Target, peptide methionine sulfoxide reductase MsrB: MSRDEPRFDPERDEEWRSRLTPLQYHVTREGGTERPGTGSLNMEDRDGDYFCICCGNLLFTSQMKYDSGCGWPAFHTEHPEAGIRRLEDTSHGMVRVEVRCKDCDAHLGHVFDDGPLSLGGERYCINSASLDFVPEASQ

Starting nanobody: QVQLVESGGGLVQSGDSLRLSCTASGRSSSNFDEGWYRQAPGKRRELVADITRGGRTSYADSVKGRFTISRDNTKDTVYLQMNSLKPEDTAVYYCNADNIASERNYWGKGTQVTVSS

Predicted starting complex, target first:
């Protein structure tokens, strides 16, 4: 038997609806994708940390971010404690690997095998709307 | 390797129309979402219009009812029909093609549109 999807939790969902912007909610809770080139973190190059916008799980650090030339934030690996979940995504008539936050099941984006080989060959293609960036200088 | 070339920009008067074209080479047309972006001097690049591989379109509020995006897959070309142009439409216009299967995307080098009052 396949594993059931995480159950809907009305109290968590109410908090997210009240705090998240419509775009953040659409991306993280409804599996949306922000338009390429529109995300606020695409060109972010300061030192700092990237957390799940929904639950605050630490997902990536600035050292894991790289310029892939694409219209979304790209990371070559996840933070060791992130525990990002990988799921087969057959939507739109193609097979991709969706990535989600382990703690709150937020949709983050997809992972591909076309990343820099010297850094492990993977590319996490992540929506800015799913991330909260905290610069090192502000800590 | 996908390459995108924009054309059709120029200097026009307020109220005029222009049609921009973006021709692609080296891509399969079936797997791409396409879009038009613009960047005015000193401003961030903004999305103007997009068209999904399935043909669904959307527009920035500032251009709704004046601009129309369309695609001709037989020519690997995406168009932006710009009617009722205003001085605030002055910008470099860029096309973008996004391969949905890989989430790799490509940008053209841009074409200047200047609308005088």
């Amino acid at each position: 038997m396949s594993r059931d999807e995480p159950r809907f939790d009305p109290e968590r969902d109410e908090e997210w609806r009240s705090r998240l912007t419509p775009l953040q909610y659409h991306v993280t809770r409804e599996g949306g994708t922000e338009r390429p080139g529109t995300g606020s973190l695409n060109m972010e190059d300061r030192d700092g940390d990237y957390f799940c916008i929904c639950c605050g799980n630490l997902l990536f650090t600035s050292q894991m971010k790289y310029d892939s030339g694409c219209g979304w934030p790209a990371f070559h690996t996840e933070h060791p404690e992130a525990g990002i979940r990988r799921l087969e995504d057959t939507s739109h008539g193609m097979v991709r690997v969706e990535v989600r936050c382990k703690d709150c099941d937020a949709h983050l984006g997809h992972v591909f095998d076309d990343g820099p080989l010297s850094l492990g060959g993977e590319r996490y293609c992540i929506n800015s709307a799913s991330l909260d960036f905290v610069p090192e200088a502000s800590q | 390797q996908v390459q995108l070339v924009e054309s059709g920009g120029g200097l026009v008067q307020s109220g005029d129309s222009l049609r921009l074209s973006c021709t692609a080479s080296g891509r399969s047309s079936s797997n791409f979402d396409e879009g038009w972006y613009r960047q005015a001097p000193g401003k961030r690049r903004e999305l103007v219009a997009d068209i999904t591989r399935g043909g669904r379109t959307s527009y920035a509020d500032s251009v709704k009812g004046r601009f129309t995006i369309s695609r001709d897959n037989t020519k690997d070309t995406v168009y932006l029909q710009m009617n009722s142009l205003k001085p605030e439409d002055t910008a470099v216009y860029y096309c973008n093609a996004d391969n949905i299967a890989s989430e790799r995307n490509y940008w053209g080098k841009g074409t200047q549109v200047t609308v005088s009052s």

The site on MsrB combined strand residues (Arg96, His110, Phe112, Arg123 and Cys125) with loop residues (Arg35, Pro36, Thr38, Gly69 to Trp72, His92, Met94 and Asp114). The nanobody's CDR3 made most of the starting contacts, while its CDR2 and framework met the target around Arg35 and Pro36, and CDR2 also reached His92. Numbering is sequential along each chain and follows no antibody scheme. All structures and outcomes were computed, and none was confirmed by experiment. Each mutant was built on, and compared with, the current lead, initially the starting nanobody.

The first mutant combined Asn96 to Arg, Asp98 to Asn, Glu103 to Asp and Arg104 to Pro, and predicted binding was greatly reduced. No reliable complex was modelled. Binder Glu103 had lain against target Trp72, His110, Phe112 and Cys125, with a salt bridge to Arg96 and hydrogen bonds to His110 and Arg123. Binder Arg104 had paired with target Asp114. A shorter acid might not reach these partners, and proline cannot form a salt bridge, but neither substitution was tested alone.

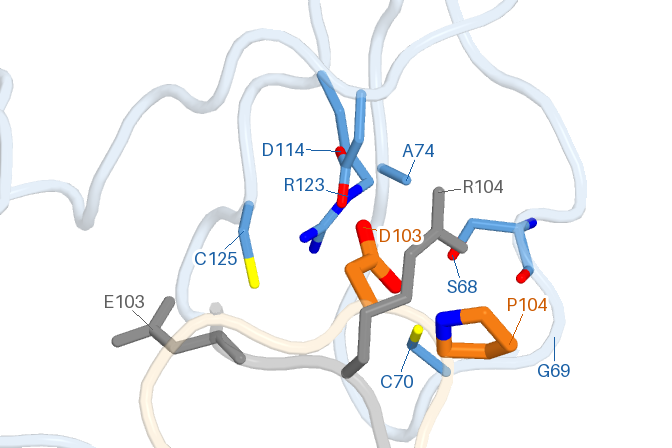
Glu103 to Asp and Arg104 to Pro laid onto the earlier pose near target Cys70, Asp114 and Arg123, with old side chains gray, new ones orange and target residues blue. These views use one predicted model apiece and draw its polar contacts as dashes; some don't hold up in repeat predictions, and the text doesn't count them.

Ser58 to Asp with Ser102 to Ala ranked far worse, leaving the binding mode uncertain. Binder Ser58 had only grazed target Arg35, and Ser102 had bonded to target Arg123 through its backbone, which alanine also provides. These contacts did not explain the loss.

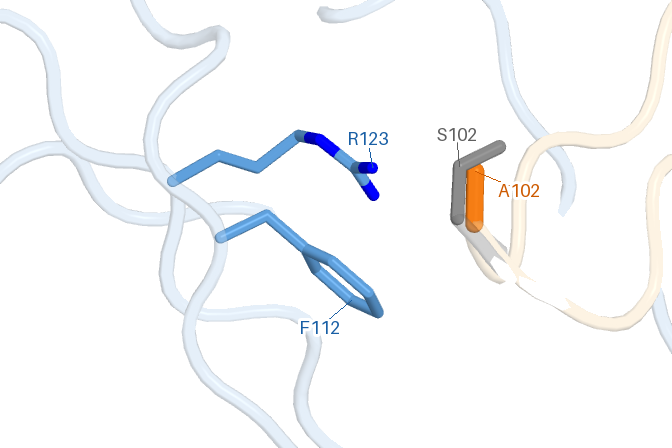
Ser102 to Ala, with target Phe112 and Arg123.

Ser102 to Thr with Arg104 to Lys improved predicted binding, and this mutant became the current lead. Thr102 retained the backbone hydrogen bond to target Arg123. Lys104 kept the salt bridge to target Asp114 and the packing against Cys70 and Arg123, but lacked arginine's hydrogen bonds to the target backbone. It also avoided the close approach of like charges between binder Arg104 and target Arg123. Less repulsion may have helped, although threonine could also have contributed.

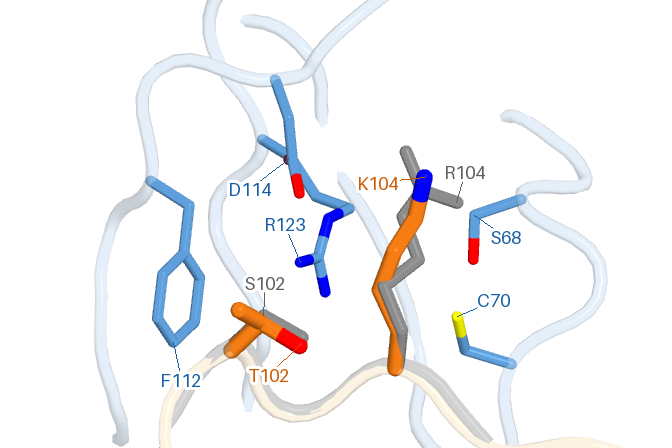
Arg104 to Lys and Ser102 to Thr, with target Cys70, Phe112, Asp114 and Arg123.

Asp98 to Asn, Thr102 to Ser, Glu103 to Lys and Asn105 to Gln together were predicted to be strongly deleterious. The complex could not be modelled with confidence. Charge reversal at binder position 103 was a plausible cause, since it would replace the salt bridge to target Arg96 with repulsion.

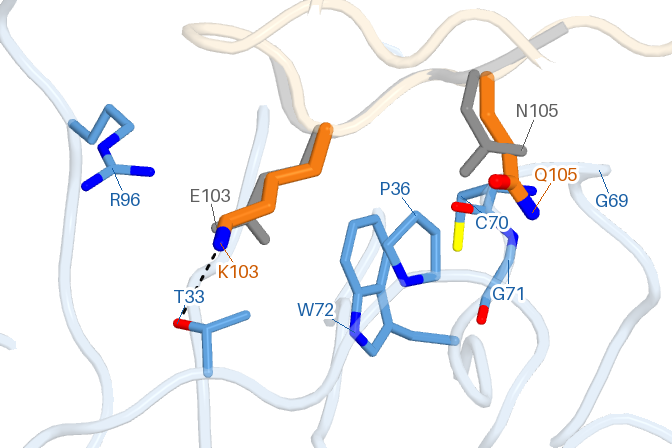
Glu103 to Lys and Asn105 to Gln, with target Pro36, Cys70, Trp72 and Arg96.

A mutant carrying Ile100 to Asp, Ala101 to Trp, Thr102 to Phe and Lys104 to His came out behind in the prediction. Trp101 spread across target Ser91, Met94, Val95 and Arg96, and Phe102 met target Phe112. However, Asp100 lost isoleucine's contact with target Met94, and His104 offered hydrogen bonds to Asp114 and Arg123 in place of the salt bridge. The binder also shifted, separating its Leu47 and Asp50 from target Arg35 and breaking the bond from its Tyr37 to Pro36. The added aromatic contacts apparently did not offset these losses.

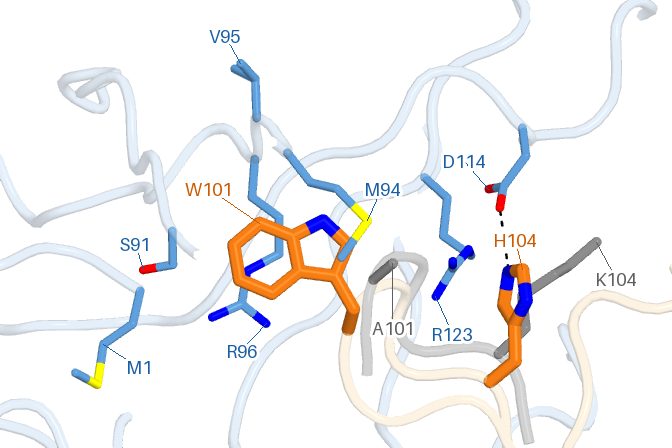
Ala101 to Trp and Lys104 to His, with target Met94, Arg96, Asp114 and Arg123.

With Asn96 to His alone, predicted affinity was lower. The binder's histidine rested against target Pro36, which asparagine had only brushed. Closer contact was therefore not sufficient, and the reason for the decline was unclear.

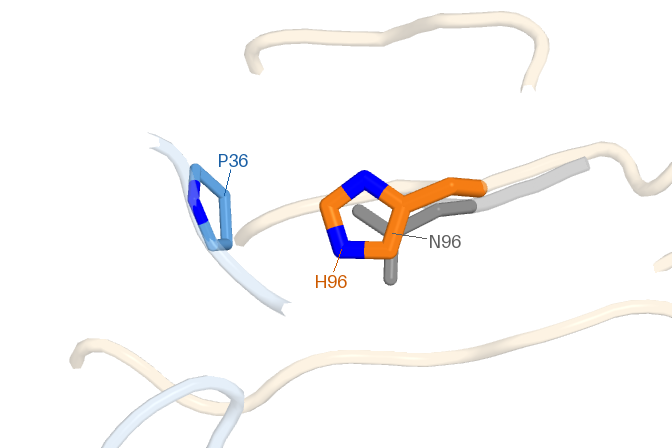
Asn96 to His, with target Pro36.

The combination of Asn96 to Gln, Asp98 to Asn, Thr102 to Leu and Glu103 to Pro ranked far worse and gave no dependable structure. Proline at binder position 103 would remove the carboxylate that engaged target Arg96 and constrain a backbone that had bonded to Arg123. The other substitutions may have added to the loss.

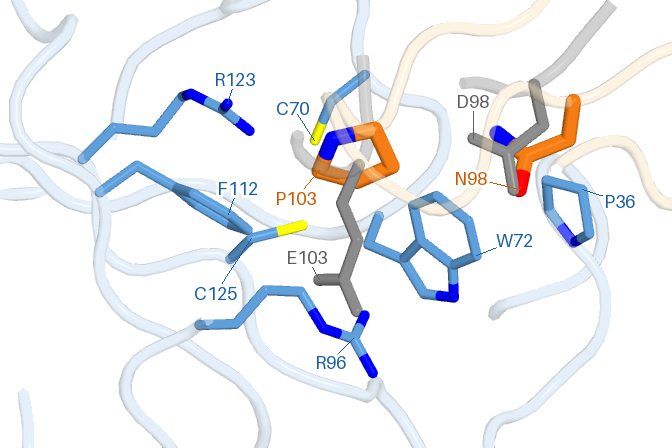
Glu103 to Pro and Asp98 to Asn, with target Pro36, Trp72, Arg96 and Arg123.

Asn105 to Ser reduced predicted binding. Both binder side chains touched target Cys70, so no lost partner accounted for the result. Serine may simply have filled this space less well.

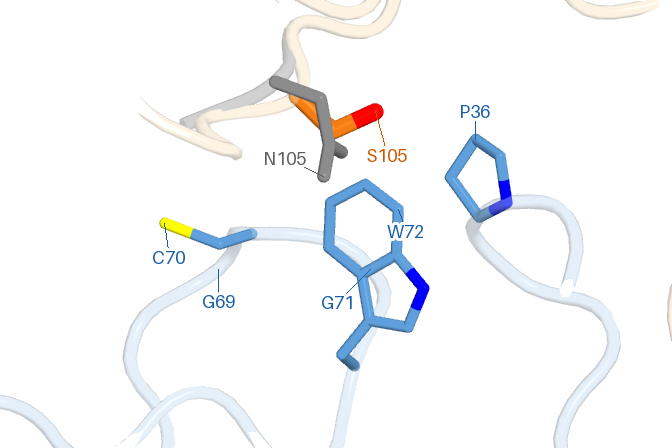
Asn105 to Ser, with target Pro36, Gly69, Cys70 and Gly71.

Predicted affinity was much lower for Arg53 to Ala, Asn96 to Ser, Asp98 to Glu and Asn105 to Arg, and the binder could not be placed reliably. Alanine could not reproduce the hydrogen bond from binder Arg53 to the backbone of target His92. The longer side chains at binder positions 98 and 105 might also have crowded target Pro36, Trp72 and Cys70.

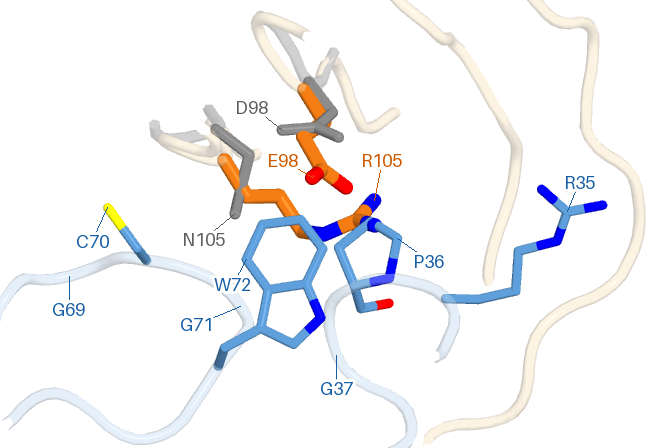
Asn105 to Arg and Asp98 to Glu laid onto the earlier pose, with target Pro36, Cys70 and Trp72.

Asn31 to Phe, Asp50 to Ala, Glu103 to Gln and Asn105 to Met came out far behind in the prediction, without a well-defined complex. This mutant removed the binder charges that had paired with target Arg35 and Arg96. Glutamine preserves the shape of Glu103, so the result was consistent with a need for its charge, without isolating that effect.

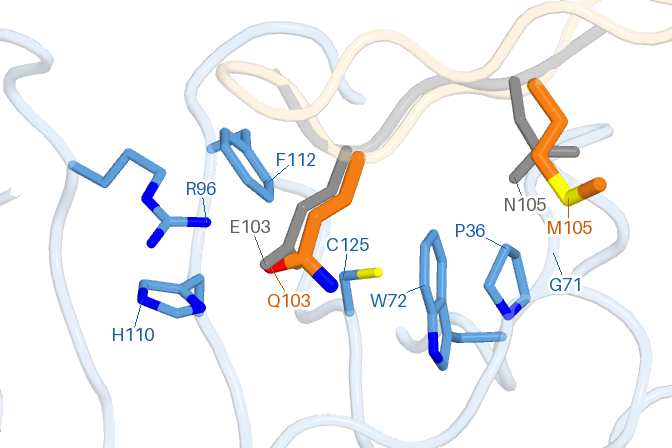
Glu103 to Gln and Asn105 to Met, with target Trp72, Arg96, His110 and Phe112.

Ser58 to Glu paired with Ala101 to Gly greatly reduced predicted binding. No trustworthy pose emerged to show how glutamate sat relative to target Arg35. Glycine removed the binder methyl group that had touched target Met94 and may have loosened CDR3.

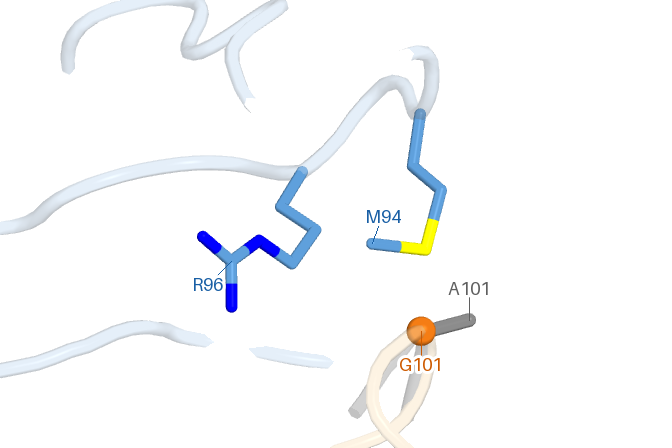
Ala101 to Gly, with target Met94 and Arg96.

Asp98 to Leu with Ala101 to Gly ranked worse, and the pose was again uncertain. Binder Asp98 had lain against target Pro36 and Trp72, a nonpolar surface that should tolerate leucine. The glycine shared with the preceding mutant was thus the likelier liability.

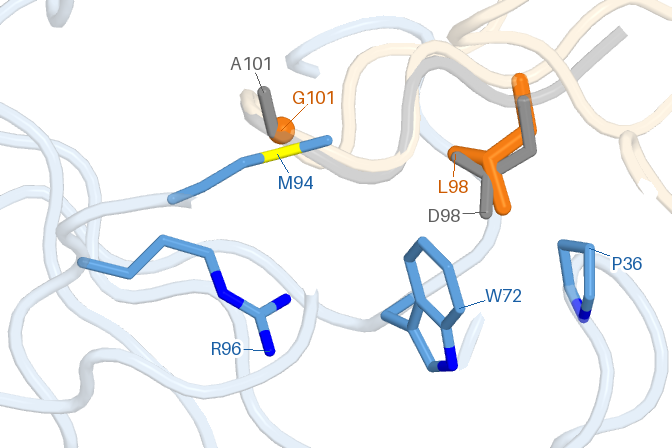
Asp98 to Leu and Ala101 to Gly, with target Pro36, Trp72 and Met94.

The single substitution Arg53 to Asn was predicted to be deleterious. Binder Arg53 had lain along target His92 and hydrogen-bonded to its backbone, whereas asparagine made no persistent contact, probably because it was too short. A new salt bridge between binder Asp33 and target Arg35 did not compensate.

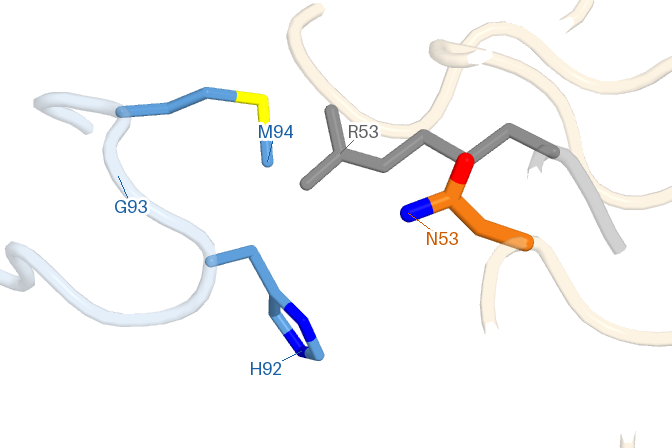
Arg53 to Asn, with target His92, Gly93 and Met94.

For Ala101 to Lys with Asn105 to Ser, predicted affinity was far lower, and no credible complex was obtained. Ser105 alone had been less damaging, which implicated the lysine. Its long, charged side chain was presumably ill suited to a position facing target Met94 and close to target Arg96.

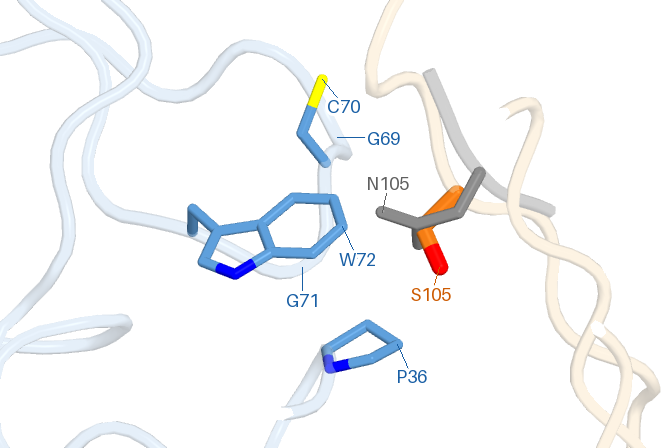
Asn105 to Ser, with target Pro36, Cys70 and Trp72.

Glu34 to Asp, Asp50 to Tyr, Asp98 to Leu and Asn105 to Thr came out ahead in the prediction, and all were carried into the current lead. Tyr50 gave up the salt bridge to target Arg35 but lay against both Arg35 and Pro36. Leu98 covered target Pro36 and Trp72 as aspartate had, now without a charge. Thr105 contacted target Pro36 instead of Cys70, and binder Leu47 gained contact with target Thr38. Binder position 34 stayed out of steady contact. A more nonpolar enclosure of Pro36 could explain the gain, though no single substitution could be credited.

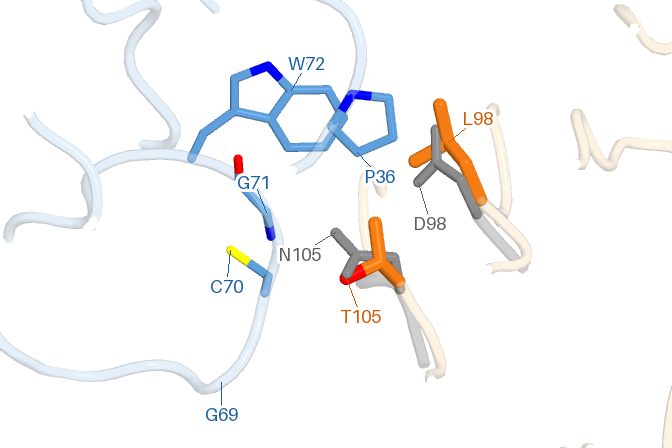
Asn105 to Thr and Asp98 to Leu, with target Pro36, Cys70 and Trp72.

Arg53 to Ser with Ala101 to Leu reduced predicted binding. Like asparagine, serine at binder position 53 lost contact with target His92. Leu101 still touched target Met94, but binder Ile100 no longer did, suggesting that the larger residue displaced its neighbour.

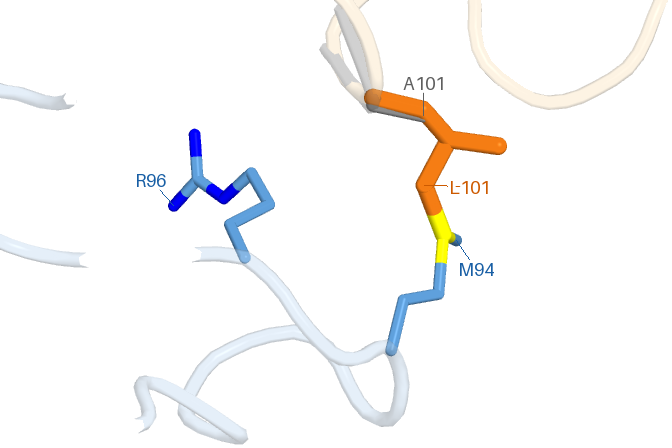
Ala101 to Leu, with target Met94 and Arg96.

Tyr50 to Gln, Arg56 to Pro, Leu98 to Ser and Thr102 to Ser ranked far worse, with no reliable pose. Polar residues replaced the binder's Tyr50 and Leu98, probably weakening the packing around target Pro36. Binder Arg56 had made no lasting contact, but proline could have distorted CDR2.

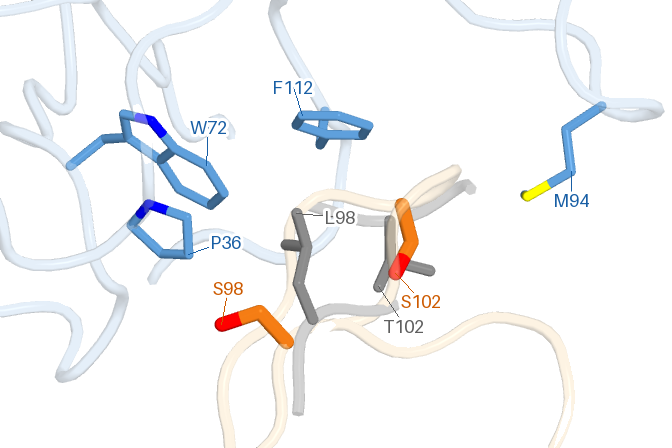
Thr102 to Ser and Leu98 to Ser, with target Pro36, Trp72 and Phe112.

Ser58 to Glu on its own was predicted to be beneficial and was retained. Where serine had only grazed target Arg35, glutamate formed a salt bridge, supplying the charge partner lost with binder Asp50. The same substitution had appeared earlier in a mutant that ranked far worse, but there it accompanied Gly101, and Asp50 was still present. Either difference could account for the contrast.

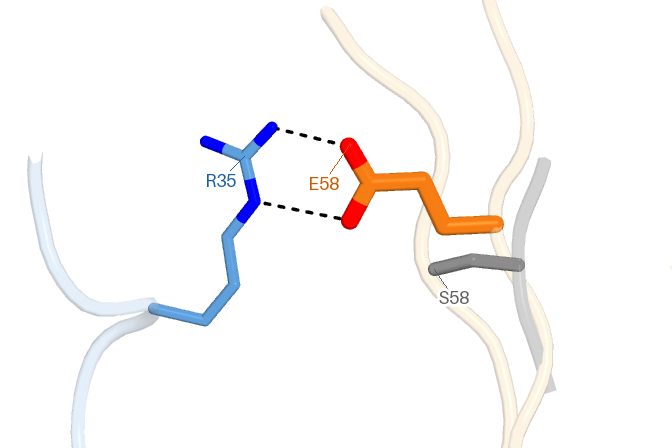
Ser58 to Glu, with target Arg35.

This mutant was the best design overall, with the sequence: QVQLVESGGGLVQSGDSLRLSCTASGRSSSNFDDGWYRQAPGKRRELVAYITRGGRTEYADSVKGRFTISRDNTKDTVYLQMNSLKPEDTAVYYCNALNIATEKTYWGKGTQVTVSS

It carried Glu34 to Asp, Asp50 to Tyr, Ser58 to Glu, Asp98 to Leu, Ser102 to Thr, Arg104 to Lys and Asn105 to Thr. Its predicted binding was greatly improved over the start, and its interface was modelled with moderate confidence.

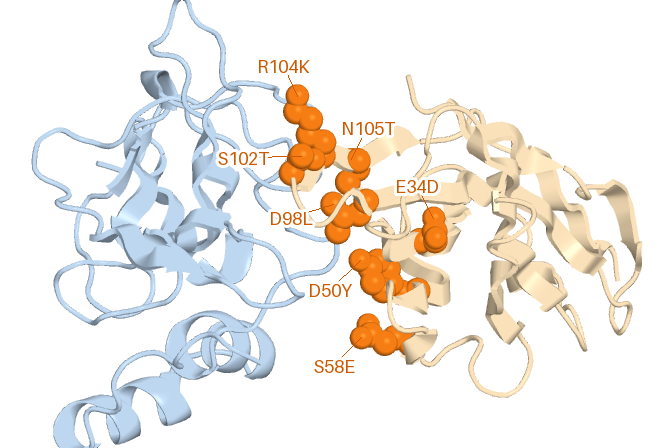
The final complex, with the target pale blue, the binder pale orange and side chains that differ from the start as orange spheres.

Overall, the predictions favored a binder with glutamate at position 103, set among target Trp72, His110, Phe112 and Cys125 and paired with Arg96. Every mutant that replaced it ranked far worse, although each had other substitutions. Beside it, they favored Thr102, whose backbone bonded to target Arg123, and Lys104, paired with target Asp114. Target Pro36 was best served by the largely nonpolar set of binder Tyr50, Leu98 and Thr105, with a backbone hydrogen bond from Tyr37, and target Arg35 by the acid at Glu58. On the other side of the site, the long binder Arg53 reached target His92, while Ile100 and the small Ala101 lay against Met94. The predictions argued against shortening Arg53, against His96 or Ser105 in the binder and, less directly, against glycine or large side chains at position 101.